Researcher: The target is the bacterial RQC P-site tRNA stabilizing factor, with this sequence: MRLDKFLKVSRIIKRRTLAKEVAEQGRIFINGNQAKASSNVKAGDELTIHFGQKLVTASVDSIQENAKKEEAAMMYTIIKEERVQQSEE

The starting design is a 90-residue minibinder: SLETYVRTLRSILDQAKAAAKAGDVKKILRLLIEFRRLEEAIDEKEDEEEEEEEEEENPENNRLYRRIFFISIEIANVIEQFLEEQAQNQ

Backbone model:
């Protein structure tokens, strides 16, 4: 599944245009590699997302094309949340 | 409206920065409650629009939700960093 679609369906970033922008800003990593909006996401992948000073790592548990709110949260598990002391621009 | 949400989030951010600088824990906790209530309202509104608007390309709404997204991240970072620092001093 495309990264931008995964972020939308999982409700991590509910607007696909915003998910694309966040990925294009270099804020998203798949298995430690910087990802693009078009990058493929599959079960077993690790996503690392920079939310400003907060770094969130999630494991992809399943891929679902259409998920309700409760089902969307089941697509991933938050593994780690860290605060980074980097002032970005 | 979304513009009202943006303005309210900016106000919360400004107050949170000032309260954190002043060490005002009581104010920070009040702002956290206000922020969480606003997040819930925005989340519910966005869920309703998501079901209708997947085919919609409304640039103004996309712009406003983008601002809401980044302002909300900033608010959470300010409040959470302050509360973590307070807990470490315990």
């Amino acid at each position: 599944m495309r990264l931008d679609k995964f972020l939308k369906v999982s409700r991590i970033i509910k607007r696909r245009t915003l998910a694309k922008e966040v990925a294009e800003q270099g804020r998203i990593f798949i298995n430690g590699n910087q990802a693009k909006a078009s990058s493929n996401v599959k079960a077993g992948d690790e996503l690392t997302i920079h939310f400003g000073q907060k770094l969130v790592t999630a494991s992809v548990d399943s891929i679902q094309e259409n998920a309700k709110k409760e089902e969307a949260a089941m697509m991933y598990t938050i593994i780690k949340e860290e605060r980074v002391q980097q002032s970005e621009e | 409206s979304l513009e009202t949400y943006v303005r309210t989030l900016r106000s919360i951010l400004d107050q949170a920065k000032a309260a954190a600088k002043a060490g005002d824990v009581k104010k920070i906790l009040r702002l956290l409650i206000e922020f969480r209530r606003l997040e819930e309202a925005i989340d519910e509104k966005e869920d309703e629009e998501e079901e209708e608007e997947e085919e919609e390309e409304n640039p103004e709404n996309n712009r406003l939700y983008r601002r809401i997204f980044f302002i909300s991240i900033e608010i959470a970072n300010v409040i959470e960093q302050f509360l973590e620092e307070q807990a470490q001093n315990q």

Where do they meet?

Modeller: The target presents a hydrophobic patch of Ile13, Leu18, Val22 and Phe51, with Glu21 beside it. Around this lie basic residues, including Lys8, Arg11, Lys14, Arg15, Lys54, Lys69 and Arg83. The binder's third helix covers the patch and reaches target Lys54 and Arg83, while its acidic second helix faces target Arg11, Lys14 and Lys69. All structures and effects on binding here are computed, and none has been tested experimentally.

Researcher: What does Glu53Lys/Arg66Glu/Gln81Met do to the starting binder?

Modeller: Predicted affinity falls sharply. Binder Arg66, on helix 3, originally rests against target Leu18 and forms a salt bridge with Glu21, whereas binder Glu53 and Gln81 make little or no contact. The variant cannot be placed reliably on the target. Reversing the charge at 66 is a plausible cause, but this variant cannot separate the three substitutions.

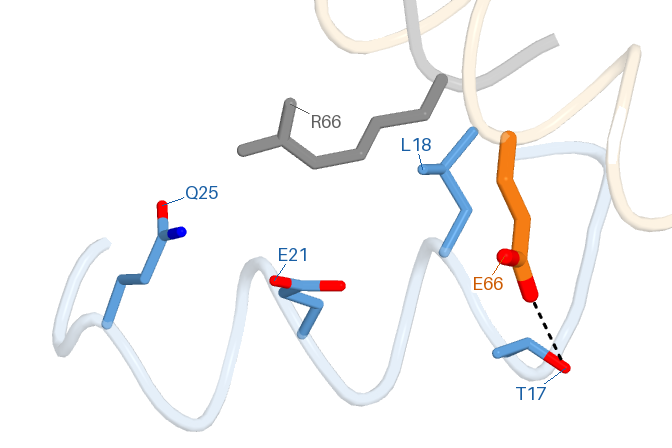
Arg66Glu near target Thr17, Leu18, Glu21 and Gln25, with the old side chain gray, the new one orange and target residues blue. Here and below, any dashes link polar atoms that lie close in one sampled model; a bond that most other predictions lack is treated as absent in the text.

Researcher: And Ile73Val, on helix 3?

Modeller: The modelled interaction gets weaker. Isoleucine sits against target Phe51, and with valine the binding arrangement becomes uncertain. Valine is also hydrophobic but has one carbon fewer, so it may reach the ring less well.

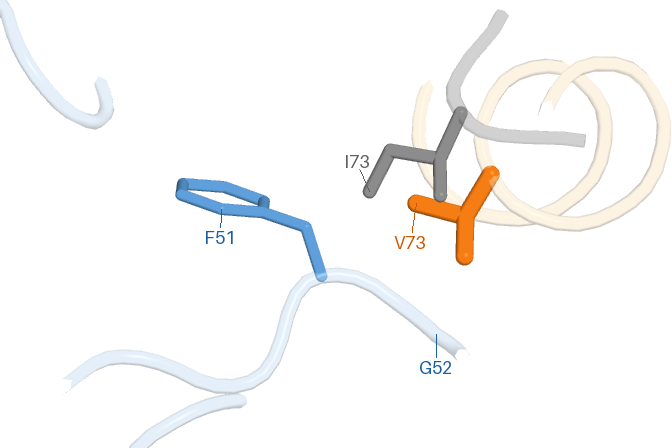
Ile73Val beside target Phe51 and Gly52.

Researcher: What about Asp43Pro, on helix 2?

Modeller: The predicted effect is negative. The aspartate forms salt bridges with target Lys14 and Lys69, and the proline variant has no dependable placement. Proline removes the charge and lacks the backbone NH used in helical hydrogen bonds, either of which could matter.

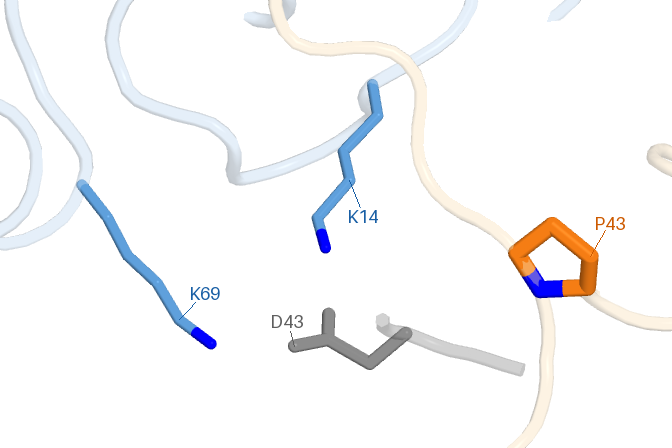
Asp43Pro, with the variant laid onto the earlier design's pose, near target Lys14 and Lys69.

Researcher: How does Phe69Asn fare?

Modeller: The modelled interface deteriorates badly. From helix 3, the phenylalanine touches target Ile13, Leu18, Val22 and Phe51, spanning the hydrophobic patch. No trustworthy complex emerges with asparagine, which is probably too small and polar to cover that surface.

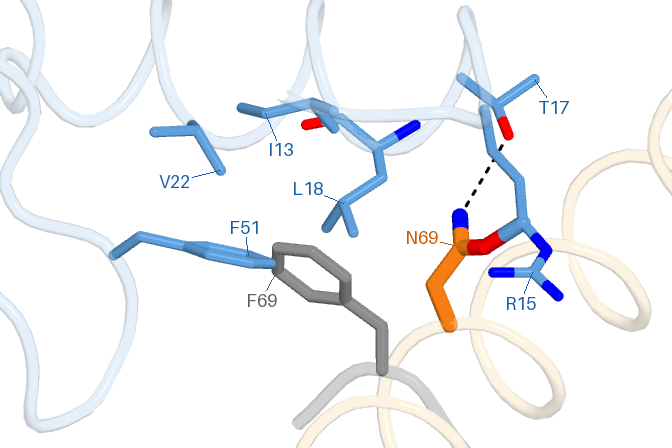
Phe69Asn among target Ile13, Leu18, Val22 and Phe51.

Researcher: What does Arg66Glu do by itself?

Modeller: It is far inferior by the score, and the binder's position is again unresolved. Glutamate gives up the pairing with target Glu21 and probably repels it. This substitution alone is enough for a large loss, though that does not show its earlier companions to be harmless.

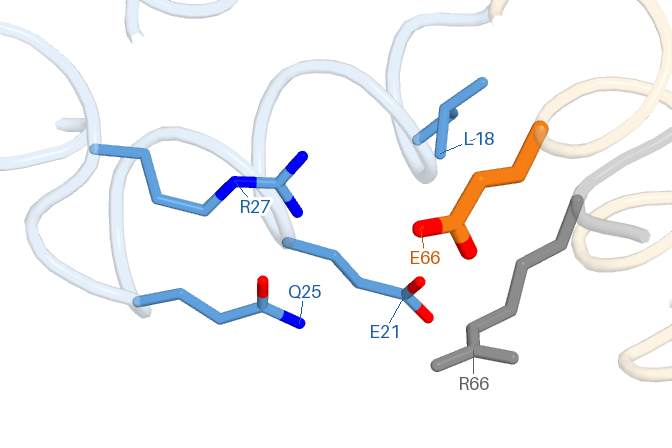
Arg66Glu with target Leu18, Glu21, Gln25 and Arg27.

Researcher: And Gln86Trp, toward the end of helix 3?

Modeller: Predicted affinity rises, and this variant becomes the baseline. Neither glutamine nor tryptophan makes a lasting contact with the target, so the contacts do not explain the gain.

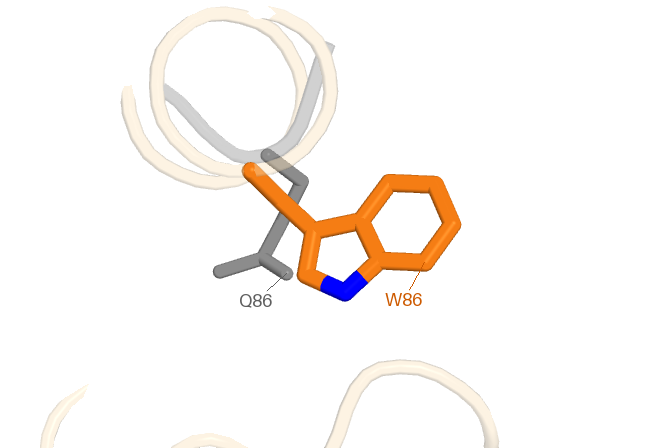
Gln86Trp, with the old binder laid onto the new pose and no target residue close enough to draw.

Researcher: What happens with Asn62Gln, early in helix 3?

Modeller: The modelled interaction weakens. Asparagine hydrogen-bonds to target Arg15, while glutamine finds no steady partner. Binder Phe70 also loses its contact with target Leu18. Both side chains end in an amide, which suggests that the extra methylene puts that group out of position.

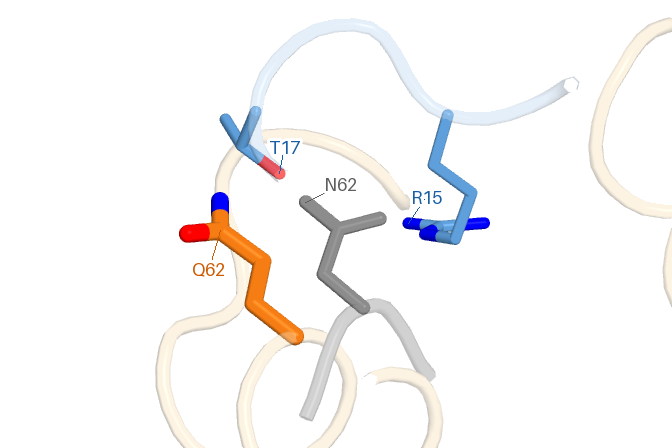
Asn62Gln beside target Arg15 and Thr17.

Researcher: How about Glu46Lys/Asn62His/Glu80Arg?

Modeller: The predicted effect is strongly negative. In the baseline, binder Glu46 lies against target Lys14 and pairs with Arg15, binder Asn62 hydrogen-bonds to that same arginine, and binder Glu80 pairs with target Lys54 and Arg83. The variant yields no reliable arrangement. Positive charges facing basic residues probably cause repulsion, but each substitution's share is unknown.

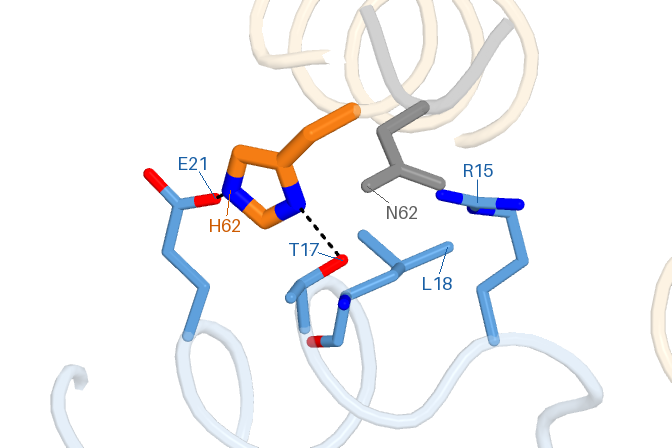
Asn62His near target Arg15, Thr17, Leu18 and Glu21.

Researcher: And Glu80Asp, on helix 3?

Modeller: Predicted affinity is essentially unchanged, so the baseline keeps Glu80. Aspartate loses the salt bridge to target Lys54, but retains the one to Arg83 and rests against that residue. A shorter acid appears to be adequate here.

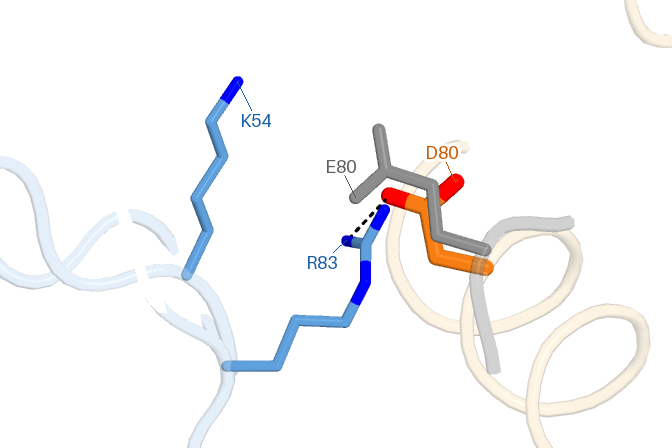
Glu80Asp with target Lys54 and Arg83.

Researcher: What does Asp47Lys do on helix 2?

Modeller: Predicted affinity falls steeply. The baseline aspartate bridges target Lys14 and Lys69, and with lysine the binder has no well-defined position. The likely reason is that a third positive charge between two lysines turns attraction into repulsion.

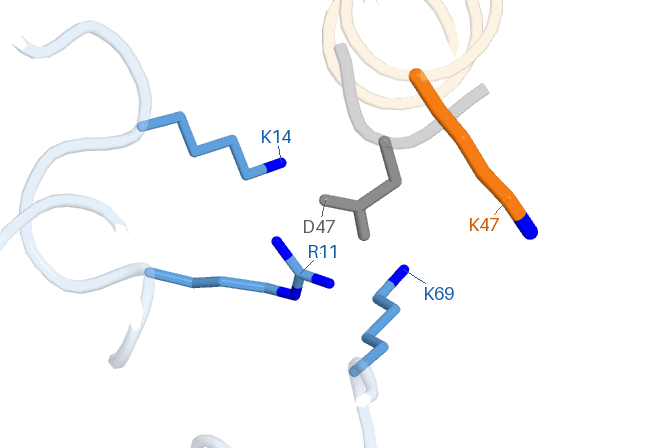
Asp47Lys near target Arg11, Lys14 and Lys69.

Researcher: What about Asn77Asp, on helix 3?

Modeller: The modelled interface improves, and Asp77 joins Trp86 in the baseline. Asparagine touches target Gln53 and hydrogen-bonds to Arg83. Aspartate stays against Gln53 and hydrogen-bonds to its backbone. A carboxylate is a good acceptor for a backbone NH, and its charge may also suit nearby target Lys54 and Arg83.

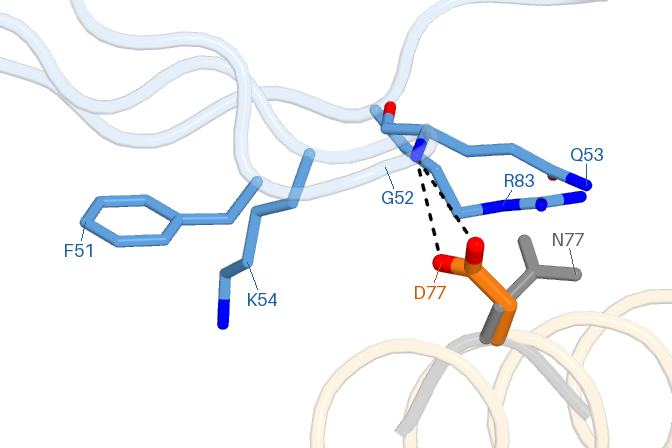
Asn77Asp beside target Gly52, Gln53, Lys54 and Arg83.

Researcher: How does Glu49Lys/Ile73Leu/Asp77Tyr compare?

Modeller: By the score it is markedly inferior. On helix 2, Glu49 has a salt bridge to target Arg15, which lysine only grazes. Binder Leu73 still meets target Phe51 and adds Gly52, while binder Tyr77 touches target Gln53 without the backbone hydrogen bond. Elsewhere, binder Arg66 comes off target Leu18, and binder Phe69 off target Ile13. Lost polar contacts and disturbed packing may both contribute, and no single substitution can be blamed.

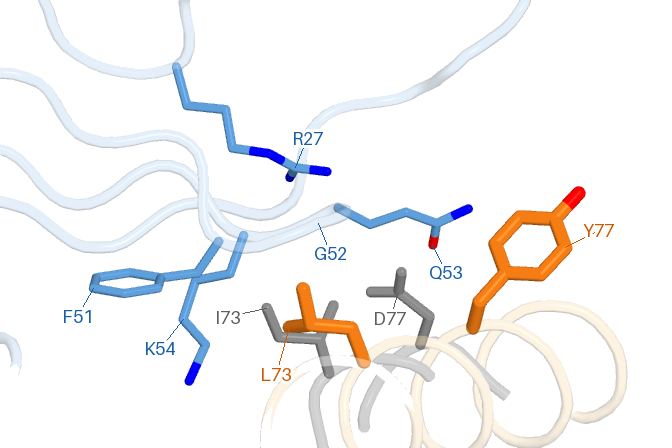
Asp77Tyr and Ile73Leu near target Phe51, Gly52, Gln53 and Lys54.

Researcher: And Gln88Ala?

Modeller: The predicted effect is neutral, and the substitution is not kept. This position, at the end of helix 3, has no persistent target contact with either side chain, which fits the result.

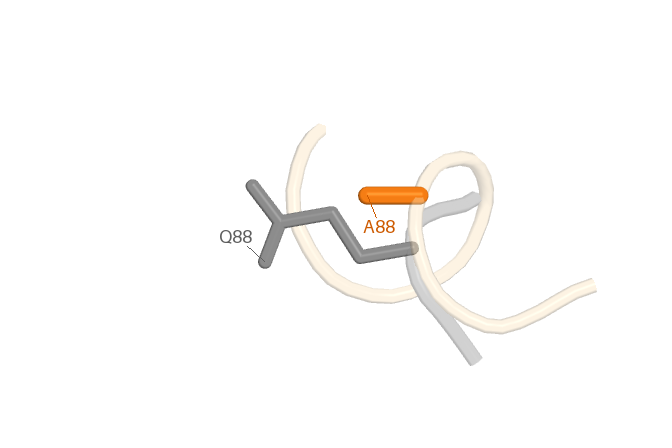
Gln88Ala, with no target residue near enough to show.

Researcher: What happens with Arg66Tyr?

Modeller: The modelled interaction gets much weaker. Tyrosine lies against target Leu18 and Glu21, as arginine does, but cannot form the salt bridge. Together with Arg66Glu, this suggests that the position needs positive charge as well as packing.

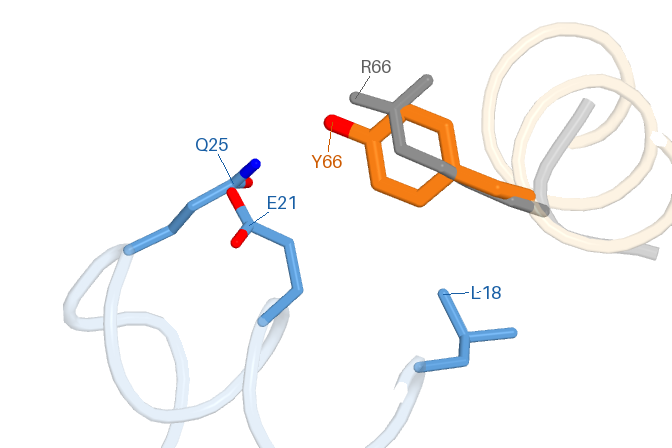
Arg66Tyr with target Leu18, Glu21 and Gln25.

Researcher: What about Glu50Gln, on helix 2?

Modeller: It is about level by the score, so the baseline stands. The salt bridge to target Arg11 gives way to contact with target Lys14 and a hydrogen bond to its backbone. Meanwhile binder Asp47 pairs with target Arg11, and binder Glu46 and Glu57 settle against target Arg15. These exchanges may roughly cancel.

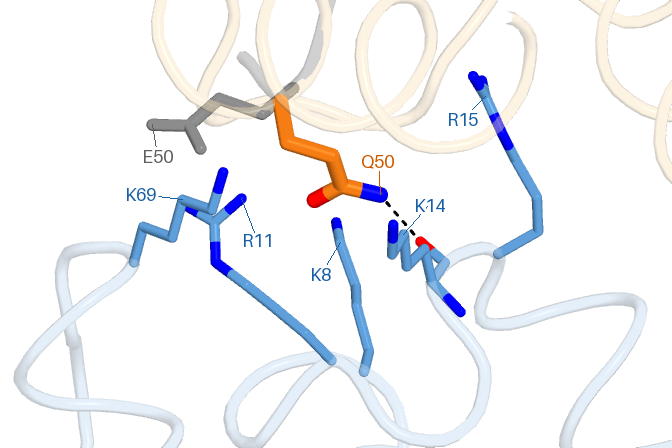
Glu50Gln near target Arg11, Lys14 and Arg15.

Researcher: And Lys26Arg, early in the same helix?

Modeller: Predicted affinity holds steady, and Lys26 stays. Neither side chain engages the target consistently. Binder Asp47 gains a salt bridge to target Arg11, and binder Glu55 a hydrogen bond to the backbone of target Thr17, so extra contacts in a model need not mean a better score.

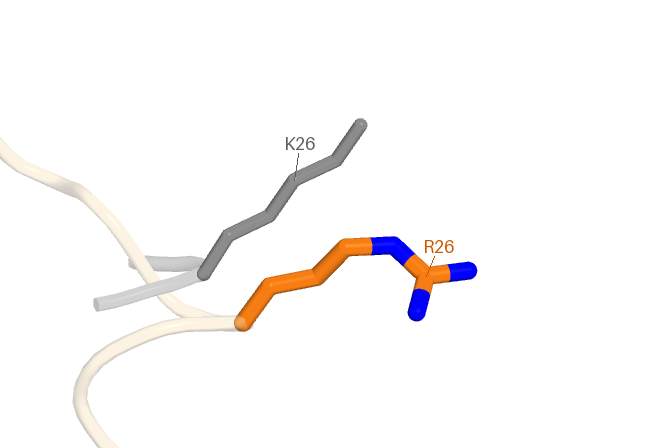
Lys26Arg, with no target residue within drawing distance.

Researcher: How does Arg66Thr/Phe70Tyr/Gln81Arg fare, all on helix 3?

Modeller: The modelled interface deteriorates severely. Threonine still touches target Leu18 but loses Glu21. Binder Phe70 lies against both of those residues, whereas tyrosine instead hydrogen-bonds to target Gln25. Position 81 remains marginal, and binder Glu84 gains packing against target Arg83. The missing salt bridge fits the other results at 66, although it is not isolated here.

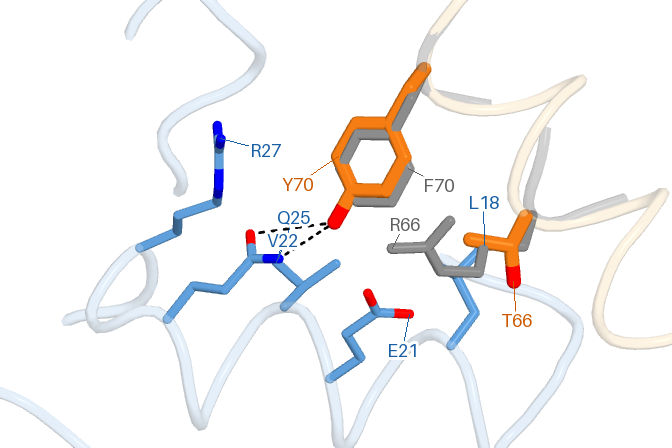
Phe70Tyr and Arg66Thr near target Leu18, Glu21, Val22 and Gln25.

Researcher: What does Val25Leu/Glu49Asp/Glu50Gln do, all on helix 2?

Modeller: The modelled interaction gets stronger, and all three enter the baseline. Position 25 has no steady target contact before or after. Asp49 only brushes target Arg15, giving up the salt bridge, and Gln50 again trades target Arg11 for Lys14 and its backbone. Binder Asp47 picks up target Arg11, while binder Glu57, in the loop, pairs with target Lys8 and leans on Arg15. Packing is lost between binder Asp47 and target Lys69, and between binder Phe70 and target Glu21. Since Glu50Gln alone is neutral, the gain presumably needs at least one of the other substitutions.

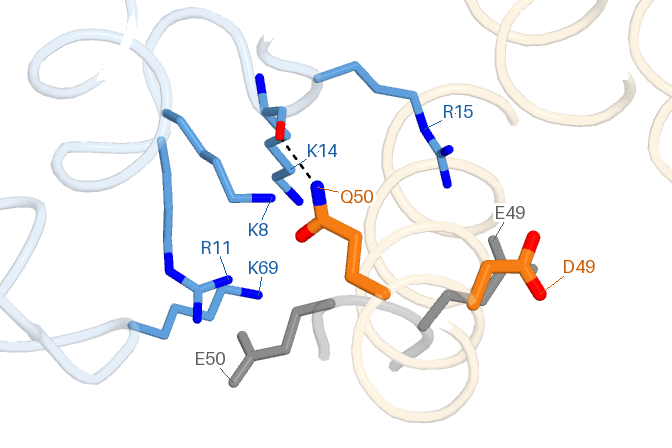
Glu50Gln and Glu49Asp near target Lys8, Arg11, Lys14, Arg15 and Lys69.

Researcher: Which design comes out best overall?

Modeller: The one carrying Val25Leu/Glu49Asp/Glu50Gln/Asn77Asp/Gln86Trp. It is far superior to the start by the score, and its interface is predicted with confidence. Its sequence is: SLETYVRTLRSILDQAKAAAKAGDLKKILRLLIEFRRLEEAIDEKEDEDQEEEEEEENPENNRLYRRIFFISIEIADVIEQFLEEWAQNQ

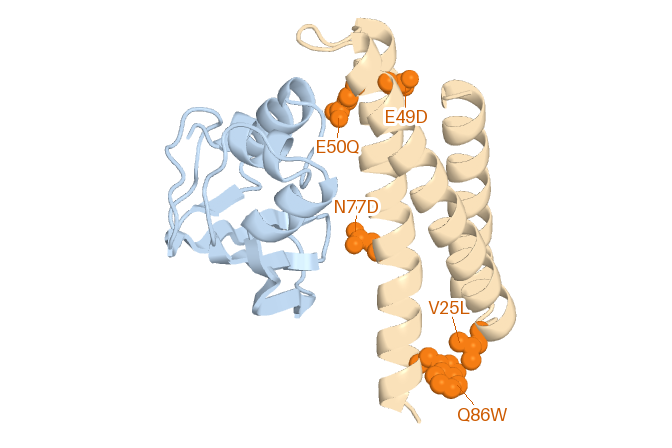
The whole final complex, with the target pale blue, the binder pale orange and side chains that differ from the start as orange spheres.

Researcher: So what does this target want from a binder?

Modeller: The predictions favor a hydrophobic center on helix 3, with Phe69 across the target's patch, Ile73 against target Phe51 and Phe70 against target Leu18. Beside it, they favor arginine at 66, which both packs and pairs with target Glu21. Short polar side chains suit the flanks, with Asn62 hydrogen-bonding to target Arg15 and Asp77 to the backbone of target Gln53.

They also favor acids facing the target's basic rim: binder Asp43 and Asp47 toward target Lys14 and Lys69, binder Glu46 toward target Arg15, and binder Glu80 and Glu84 toward target Arg83. Aspartate is tolerated at 80 and glutamine at 50, and Trp86 is favored for reasons the contacts do not reveal.

The predictions argue against shrinking the side chain at 73, putting a small polar residue at 69, lengthening the amide at 62, placing proline at 43, removing the positive charge at 66, or pointing a positive charge at the target's lysines, as at 47.